Interface mutations in a minibinder designed against a DUF6036 domain-containing protein

The target was a DUF6036 domain-containing protein from the Cyanobacteriota/Melainabacteria group.

Target sequence: MYYEEEIKALNQSRLKYLIVGGLAVNLYGVHRLTRDLDLMIDISEENLNKFAEIMKKLGYASKITLEKAKNLVALCFHHTKDEFKQIDIFLKNPIDFKKAYRRRKVIKVKNVPFSCASLQDIIQMKEKAGRDRDWIDIGALRKITKS

Starting minibinder sequence: MSLEEIKEEFKELAKEVGEESKEGKELAKQEVANISMFAEDDEDLAAFLKDLKERIEESKSNAEIAKTILEKAEEFVKEKEEEEQ

Nothing was tested at the bench, and all structures and effects on binding described here are a model's predictions.

The first variant carried phenylalanine in place of Glu40, in a loop of the binder, and ranked lower than the starting design. The mutation exchanged a negative charge for an aromatic ring, but neither sequence could be placed on the target with confidence, so there were no dependable contacts to explain the difference. The starting design remained the reference, the best design so far and the one on which the next variant was built.

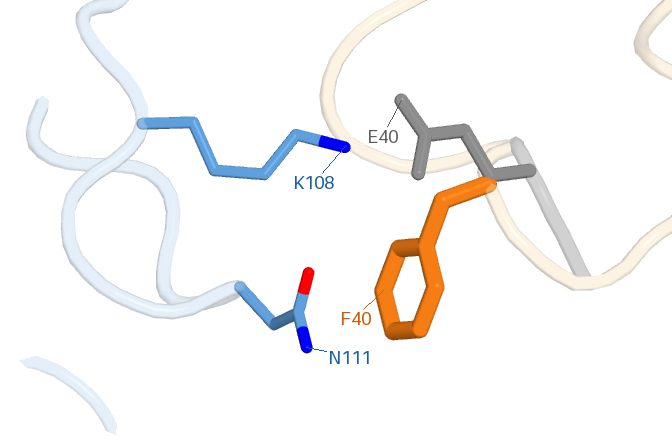
Phenylalanine in place of Glu40 near target Lys108 and Asn111, with the old side chain in gray, the new one in orange and the target's residues in blue. Each close-up shows one of several predicted models, with close polar atoms joined by dashes; the text counts only contacts that most of the models share.

With asparagine in place of Gln30, in the binder's second helix, the design came out far ahead in the prediction. Whereas the glutamine design had no reliable position on the target, Asn30 formed hydrogen bonds to the backbone of target Arg102 and Arg104. Both side chains end in an amide, but asparagine is shorter by one methylene group. The shorter reach probably set the amide at a suitable distance from the target's main chain, with less flexibility to give up on binding. This variant became the reference.

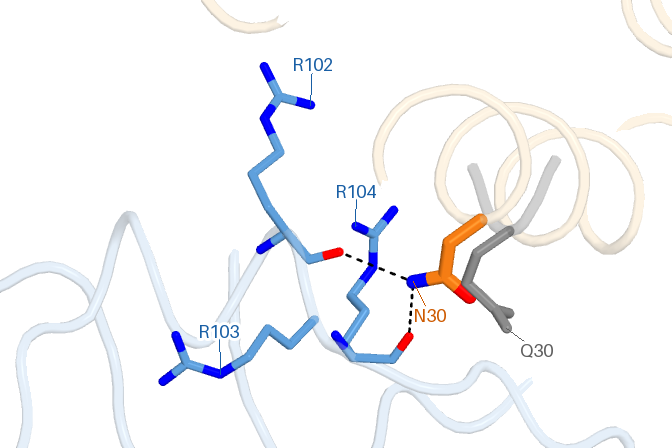
Asparagine in place of Gln30, shown with target Arg102, Arg103 and Arg104.

Phenylalanine in place of Ala39, in the loop after the second helix, was superior by the score. The small alanine had made no persistent contact with the target, while the phenylalanine lay against target Arg14. Arginine offers an aromatic ring both a hydrocarbon stem and a flat, positively charged end to rest on, and this added contact plausibly accounted for the gain. Phe39 was carried forward alongside Asn30.

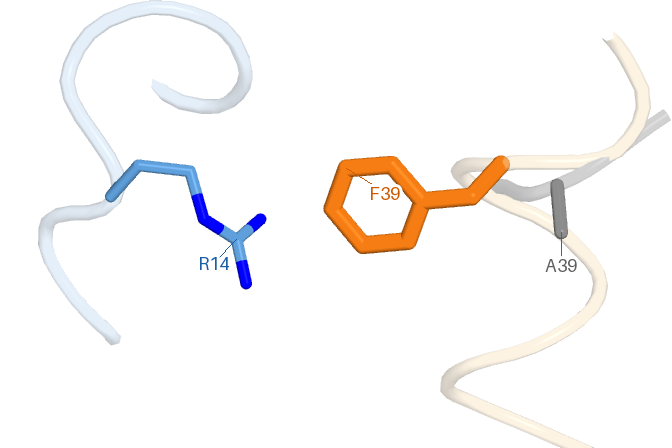
Phenylalanine in place of Ala39, shown with target Arg14.

The next variant combined glycine in place of Glu5, in the first helix, with histidine in place of Leu27, in the second, and was predicted to bind much more weakly. Glu5 had rested against target Arg14 and formed a salt bridge with it, whereas glycine, which has no side chain, made no lasting contact. His27 still touched target Arg102, as the leucine had. Elsewhere, binder Glu9 lost its salt bridge to target Lys16, and binder Glu16 lost both its packing and its salt bridge with Arg102, although binder Glu20 gained a salt bridge to that arginine. The pattern suggested a shift of the first helix, which glycine would also tend to destabilize. The two mutations were not tried separately, so the loss could not be assigned to either, and neither was kept.

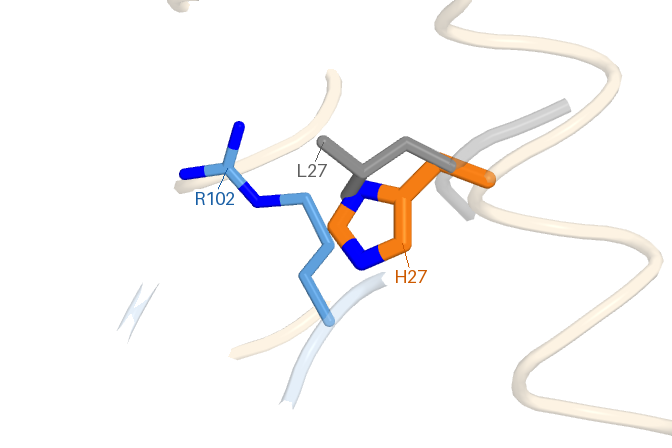
Histidine in place of Leu27, one of this variant's two mutations, shown with target Arg102.

Valine in place of Met37, in the second helix, ranked lower than the reference. Both residues packed against Val106 and Lys108 on a strand of the target, so a change of partners did not explain the result. Valine is shorter, branches close to the backbone and is less suited to a helix, and it may have covered this patch less fully than the flexible methionine. Met37 was retained.

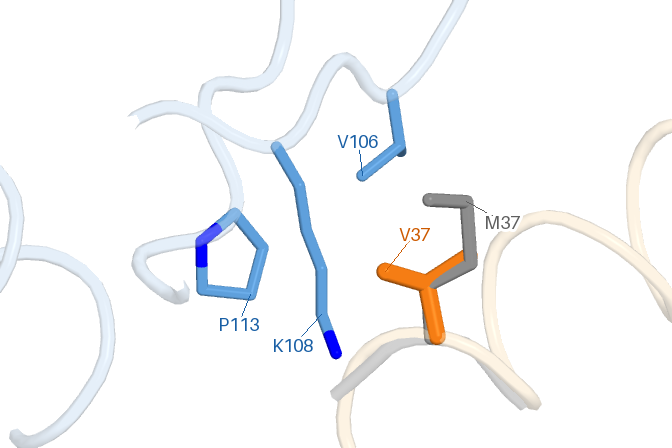
Valine in place of Met37, shown with target Val106, Lys108 and Pro113.

Arginine in place of Glu31, also in the second helix, came out far behind in the prediction. The glutamate had packed against target Arg102 and formed salt bridges with both Arg102 and Arg104. With arginine there, the model could no longer settle on a placement for the binder. Reversing the charge removed the acidic partner of those arginines and would have brought another positive group close to them, a likely cause of the loss. The reference was unchanged.

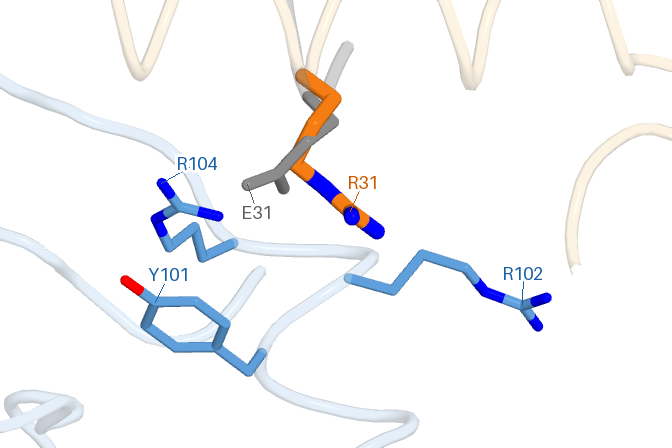
Arginine in place of Glu31, shown with target Tyr101, Arg102 and Arg104.

A variant with methionine in place of Phe38, at the end of the second helix, was predicted to bind more tightly. The methionine touched the same target residues as the phenylalanine had, namely Asn11, Val106 and Pro113, so the contacts alone did not account for the improvement. One possibility was that a slender, flexible chain followed this largely nonpolar surface more closely than a rigid ring could. The new reference carried Asn30, Met38 and Phe39.

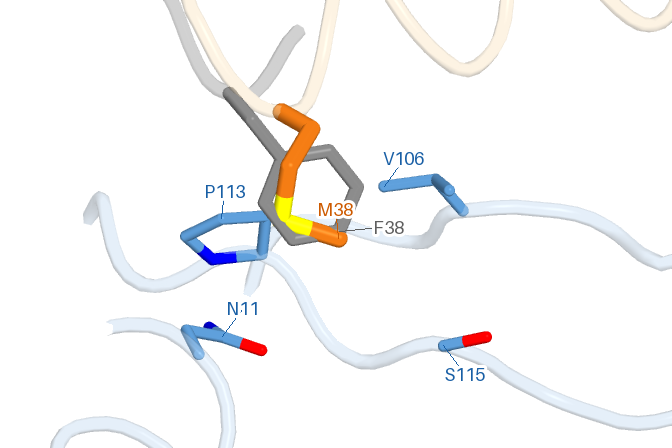
Methionine in place of Phe38, shown with target Asn11, Val106, Pro113 and Ser115.

Valine in place of Ile6, in the first helix, left the score essentially level. Neither residue was in sustained contact with the target. The mutation removed a single carbon from a branched, nonpolar side chain, and such a conservative change away from the binding surface would be expected to matter little. The reference kept its isoleucine.

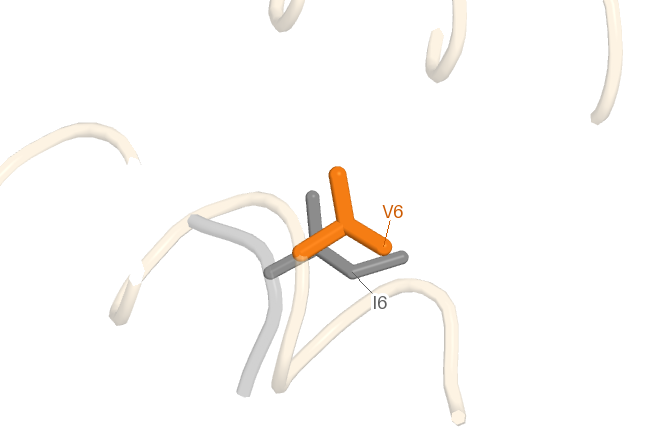
Valine in place of Ile6, with no target residue near enough to be drawn.

Aspartate in place of Asn30 was markedly inferior by the score. The hydrogen bonds from Asn30 to the backbone of target Arg102 and Arg104 disappeared, and the aspartate held no stable contact of its own. The two side chains are almost the same size, but the asparagine amide can donate hydrogen bonds to backbone carbonyl oxygens, whereas a carboxylate can only accept them and is repelled by those oxygens. Together with the earlier glutamine result, this suggested that the position required both a donor and a short reach. A negative charge was no substitute, even beside arginines, and Asn30 stayed.

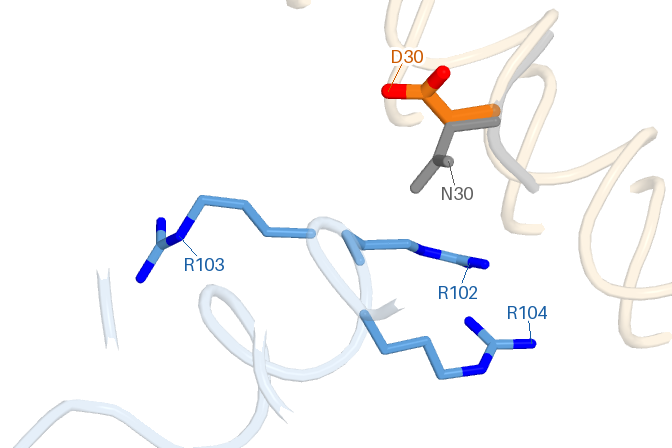
Aspartate in place of Asn30, shown with target Arg102, Arg103 and Arg104.

When tryptophan was put in place of the binder's Glu16, in the first helix, the variant ranked far lower. The indole ring still lay against target Arg102, but it could not reproduce the salt bridge that the glutamate had made there. Binder Asn30 also lost its hydrogen bond to the backbone of Arg102. The acidic side chain may therefore have helped to hold this part of the target in register with the binder, a role that packing alone did not fill. The mutation was dropped.

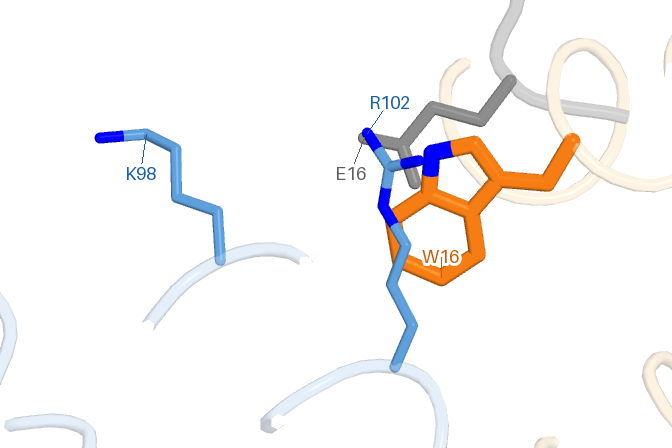
Tryptophan in place of binder Glu16, shown with target Lys98 and Arg102.

Methionine in place of Asn34, one helical turn beyond Asn30, gave a design predicted to bind far more weakly. Asn34 had hydrogen-bonded to the backbone of target Arg104 and Val106 and had also packed against both residues. The methionine variant had no dependable binding orientation. An amide can pair with the exposed backbone groups of a strand much as a neighboring strand would, while methionine is longer and lacks this ability. It probably left those groups unpaired and may have crowded a close-fitting part of the interface. Asn34 was retained.

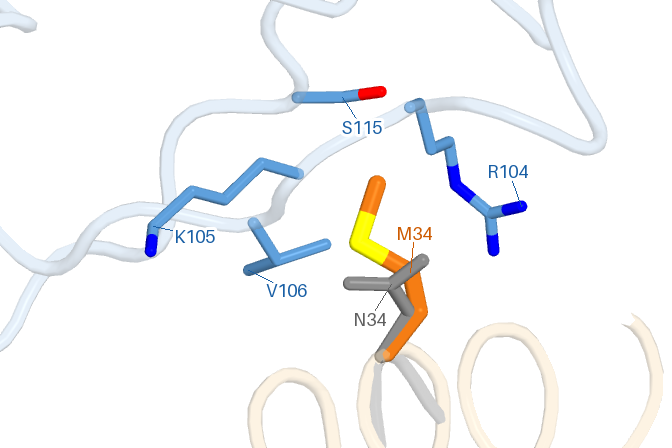
Methionine in place of Asn34, with the variant laid onto the reference's pose, shown with target Arg104, Lys105, Val106 and Ser115.

Tryptophan in place of Glu40, introduced together with lysine in place of Glu82, came out ahead in the prediction. In the reference, Glu40 had packed against target Lys108 and formed a salt bridge with it. Trp40 gave up the salt bridge but kept the packing, and it extended to target Asn111, touching that residue and hydrogen-bonding to its backbone. Position 82, in the fourth helix, had no regular contact with the target as either glutamate or lysine. The contacts thus pointed to the tryptophan, although neither mutation was tried alone and an indirect effect of Lys82 could not be excluded. Tryptophan has a ring NH donor that phenylalanine lacks, which might explain the contrast with the first variant, but that mutation had been made in a design with no settled placement. Both Trp40 and Lys82 entered the reference.

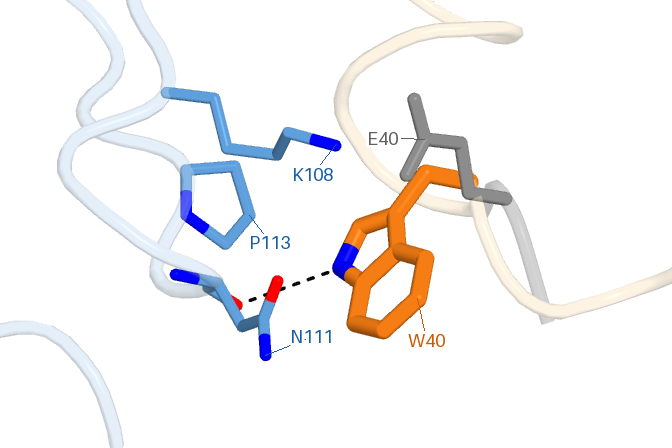
Tryptophan in place of Glu40, one of this variant's two mutations, shown with target Lys108, Asn111 and Pro113.

Tyrosine in place of Glu31 ranked far below the updated reference. The salt bridges from Glu31 to target Arg102 and Arg104 were no longer possible, and the predicted position of the binder became uncertain. Although an aromatic ring had been favorable beside target Arg14, a neutral ring with a hydroxyl group apparently could not stand in for the carboxylate at this pair of arginines. Glu31 was kept.

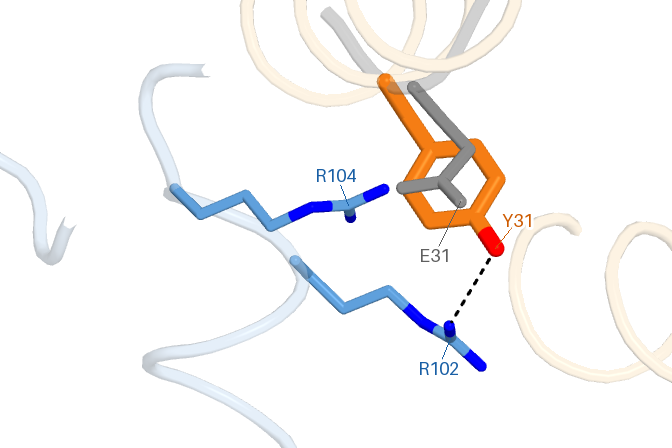
Tyrosine in place of Glu31, shown with target Arg102 and Arg104.

Tryptophan in place of Glu31 was likewise strongly inferior by the score. Again, a design with salt bridges to target Arg102 and Arg104 gave way to one that could not be positioned reliably. Arginine, tyrosine and tryptophan all lack the negative charge and are all larger than glutamate. Loss of the charge pairing was the simplest common explanation, though crowding may have contributed. The reference stood.

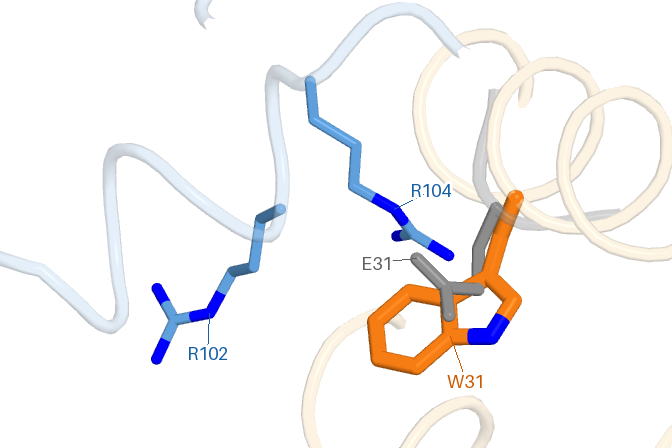
Tryptophan in place of Glu31, shown with target Arg102 and Arg104.

With leucine in place of Met38, the variant came out behind in the prediction. Leucine preserved the packing against target Val106 and Pro113 but lost the contact with target Asn11, presumably because its branched chain has a shorter reach. Phenylalanine had reached Asn11 and had still ranked below methionine, so reach could be only part of the explanation. Of these residues, methionine seemed to combine length and flexibility best, and it remained in place.

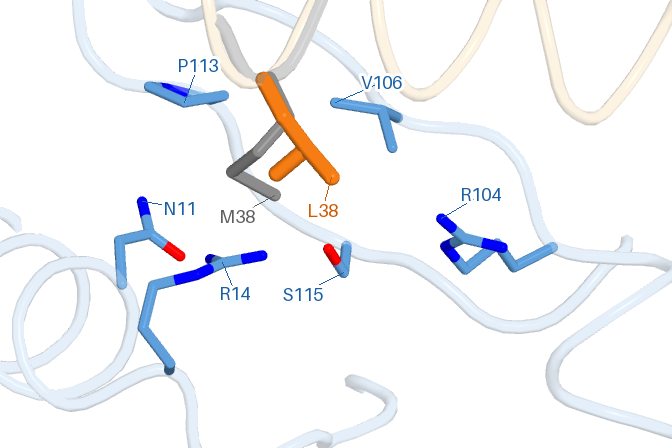
Leucine in place of Met38, shown with target Asn11, Arg14, Arg104, Val106, Pro113 and Ser115.

Valine in place of Phe39 was predicted to bind considerably more weakly. Like the original alanine, valine did not maintain the contact that the ring had made with target Arg14. The neighboring binder residue, Trp40, also lost its packing against target Lys108 and its hydrogen bond to the backbone of target Asn111. This suggested that Phe39 helped to position the loop as well as supplying a contact of its own, and that a small nonpolar side chain was insufficient. The valine was not carried forward.

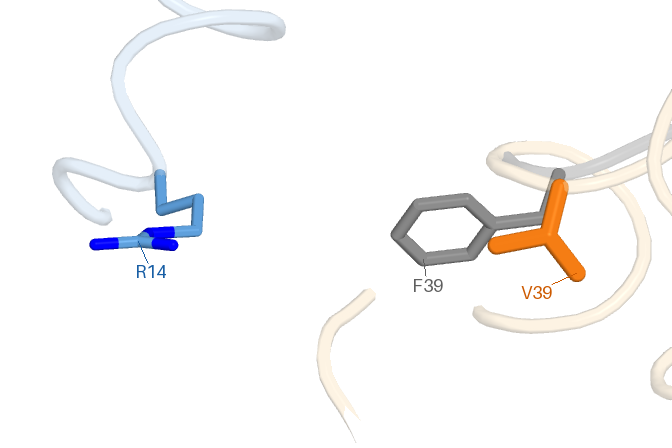
Valine in place of Phe39, shown with target Arg14.

Glutamate in place of Phe39 also ranked much lower than the reference. Where the phenylalanine had rested on target Arg14, glutamate might in principle have formed a salt bridge, but the model found no convincing arrangement of the complex. Arg14 already had an acidic partner in binder Glu5. Taken with the alanine and valine results, this implied that position 39 was better served by a broad packing surface than by further charge. Phe39 was retained.

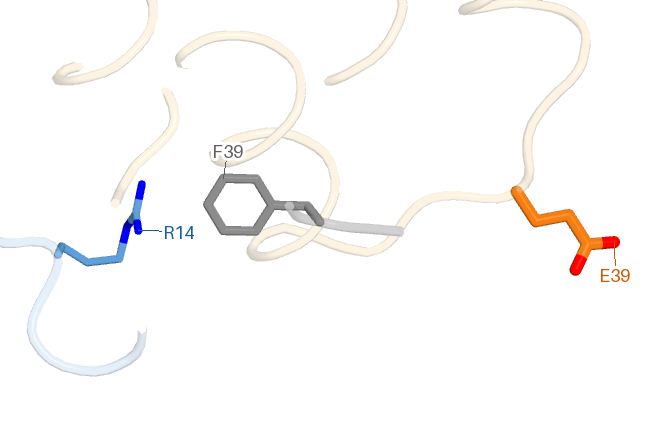
Glutamate in place of Phe39, with the variant laid onto the reference's pose, shown with target Arg14.

The best design overall carried asparagine in place of Gln30, methionine in place of Phe38, phenylalanine in place of Ala39, tryptophan in place of Glu40 and lysine in place of Glu82. It ranked far higher than the starting design and, unlike that design, had a confidently predicted interface.

Final minibinder sequence: MSLEEIKEEFKELAKEVGEESKEGKELAKNEVANISMMFWDDEDLAAFLKDLKERIEESKSNAEIAKTILEKAEEFVKEKEKEEQ

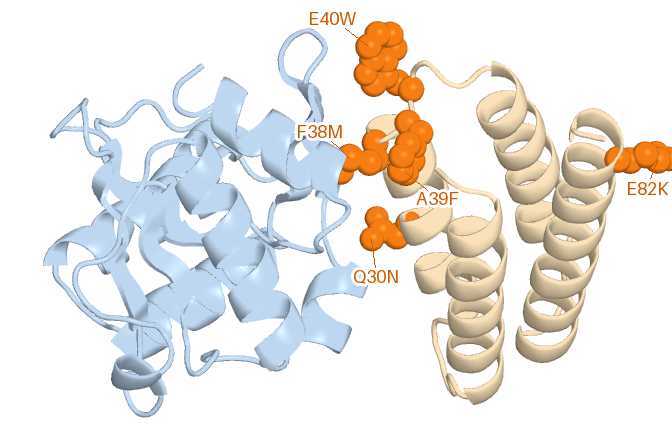
The whole final complex, with the target in pale blue, the binder in pale orange and the side chains that differ from the start as orange spheres.

Against this target, the predictions favor a binder whose second helix presents short amides to the backbone running from target Arg102 to Val106. Asparagine suits both binder positions 30 and 34, whereas glutamine or aspartate at 30 and methionine at 34 are strongly disfavored. The predictions also favor acidic side chains facing the target's basic residues, most clearly Glu31 against Arg102 and Arg104 and Glu16 against Arg102. Charge reversal at 31 and aromatic replacements at either position are best avoided. Binder Glu5 and Glu9 add salt bridges to target Arg14 and Lys16, though their separate contributions were not established.

At the end of the helix, the predictions favor long, flexible nonpolar side chains, with Met37 on target Val106 and Lys108 and Met38 on target Asn11, Val106 and Pro113. Valine at 37 and leucine or phenylalanine at 38 rank lower. In the following loop, they favor an aromatic ring at 39 against target Arg14, rather than a small or acidic residue. Tryptophan at 40, reaching target Lys108 and the backbone of Asn111, appears favorable too, with the caveat that it was assessed only together with Lys82.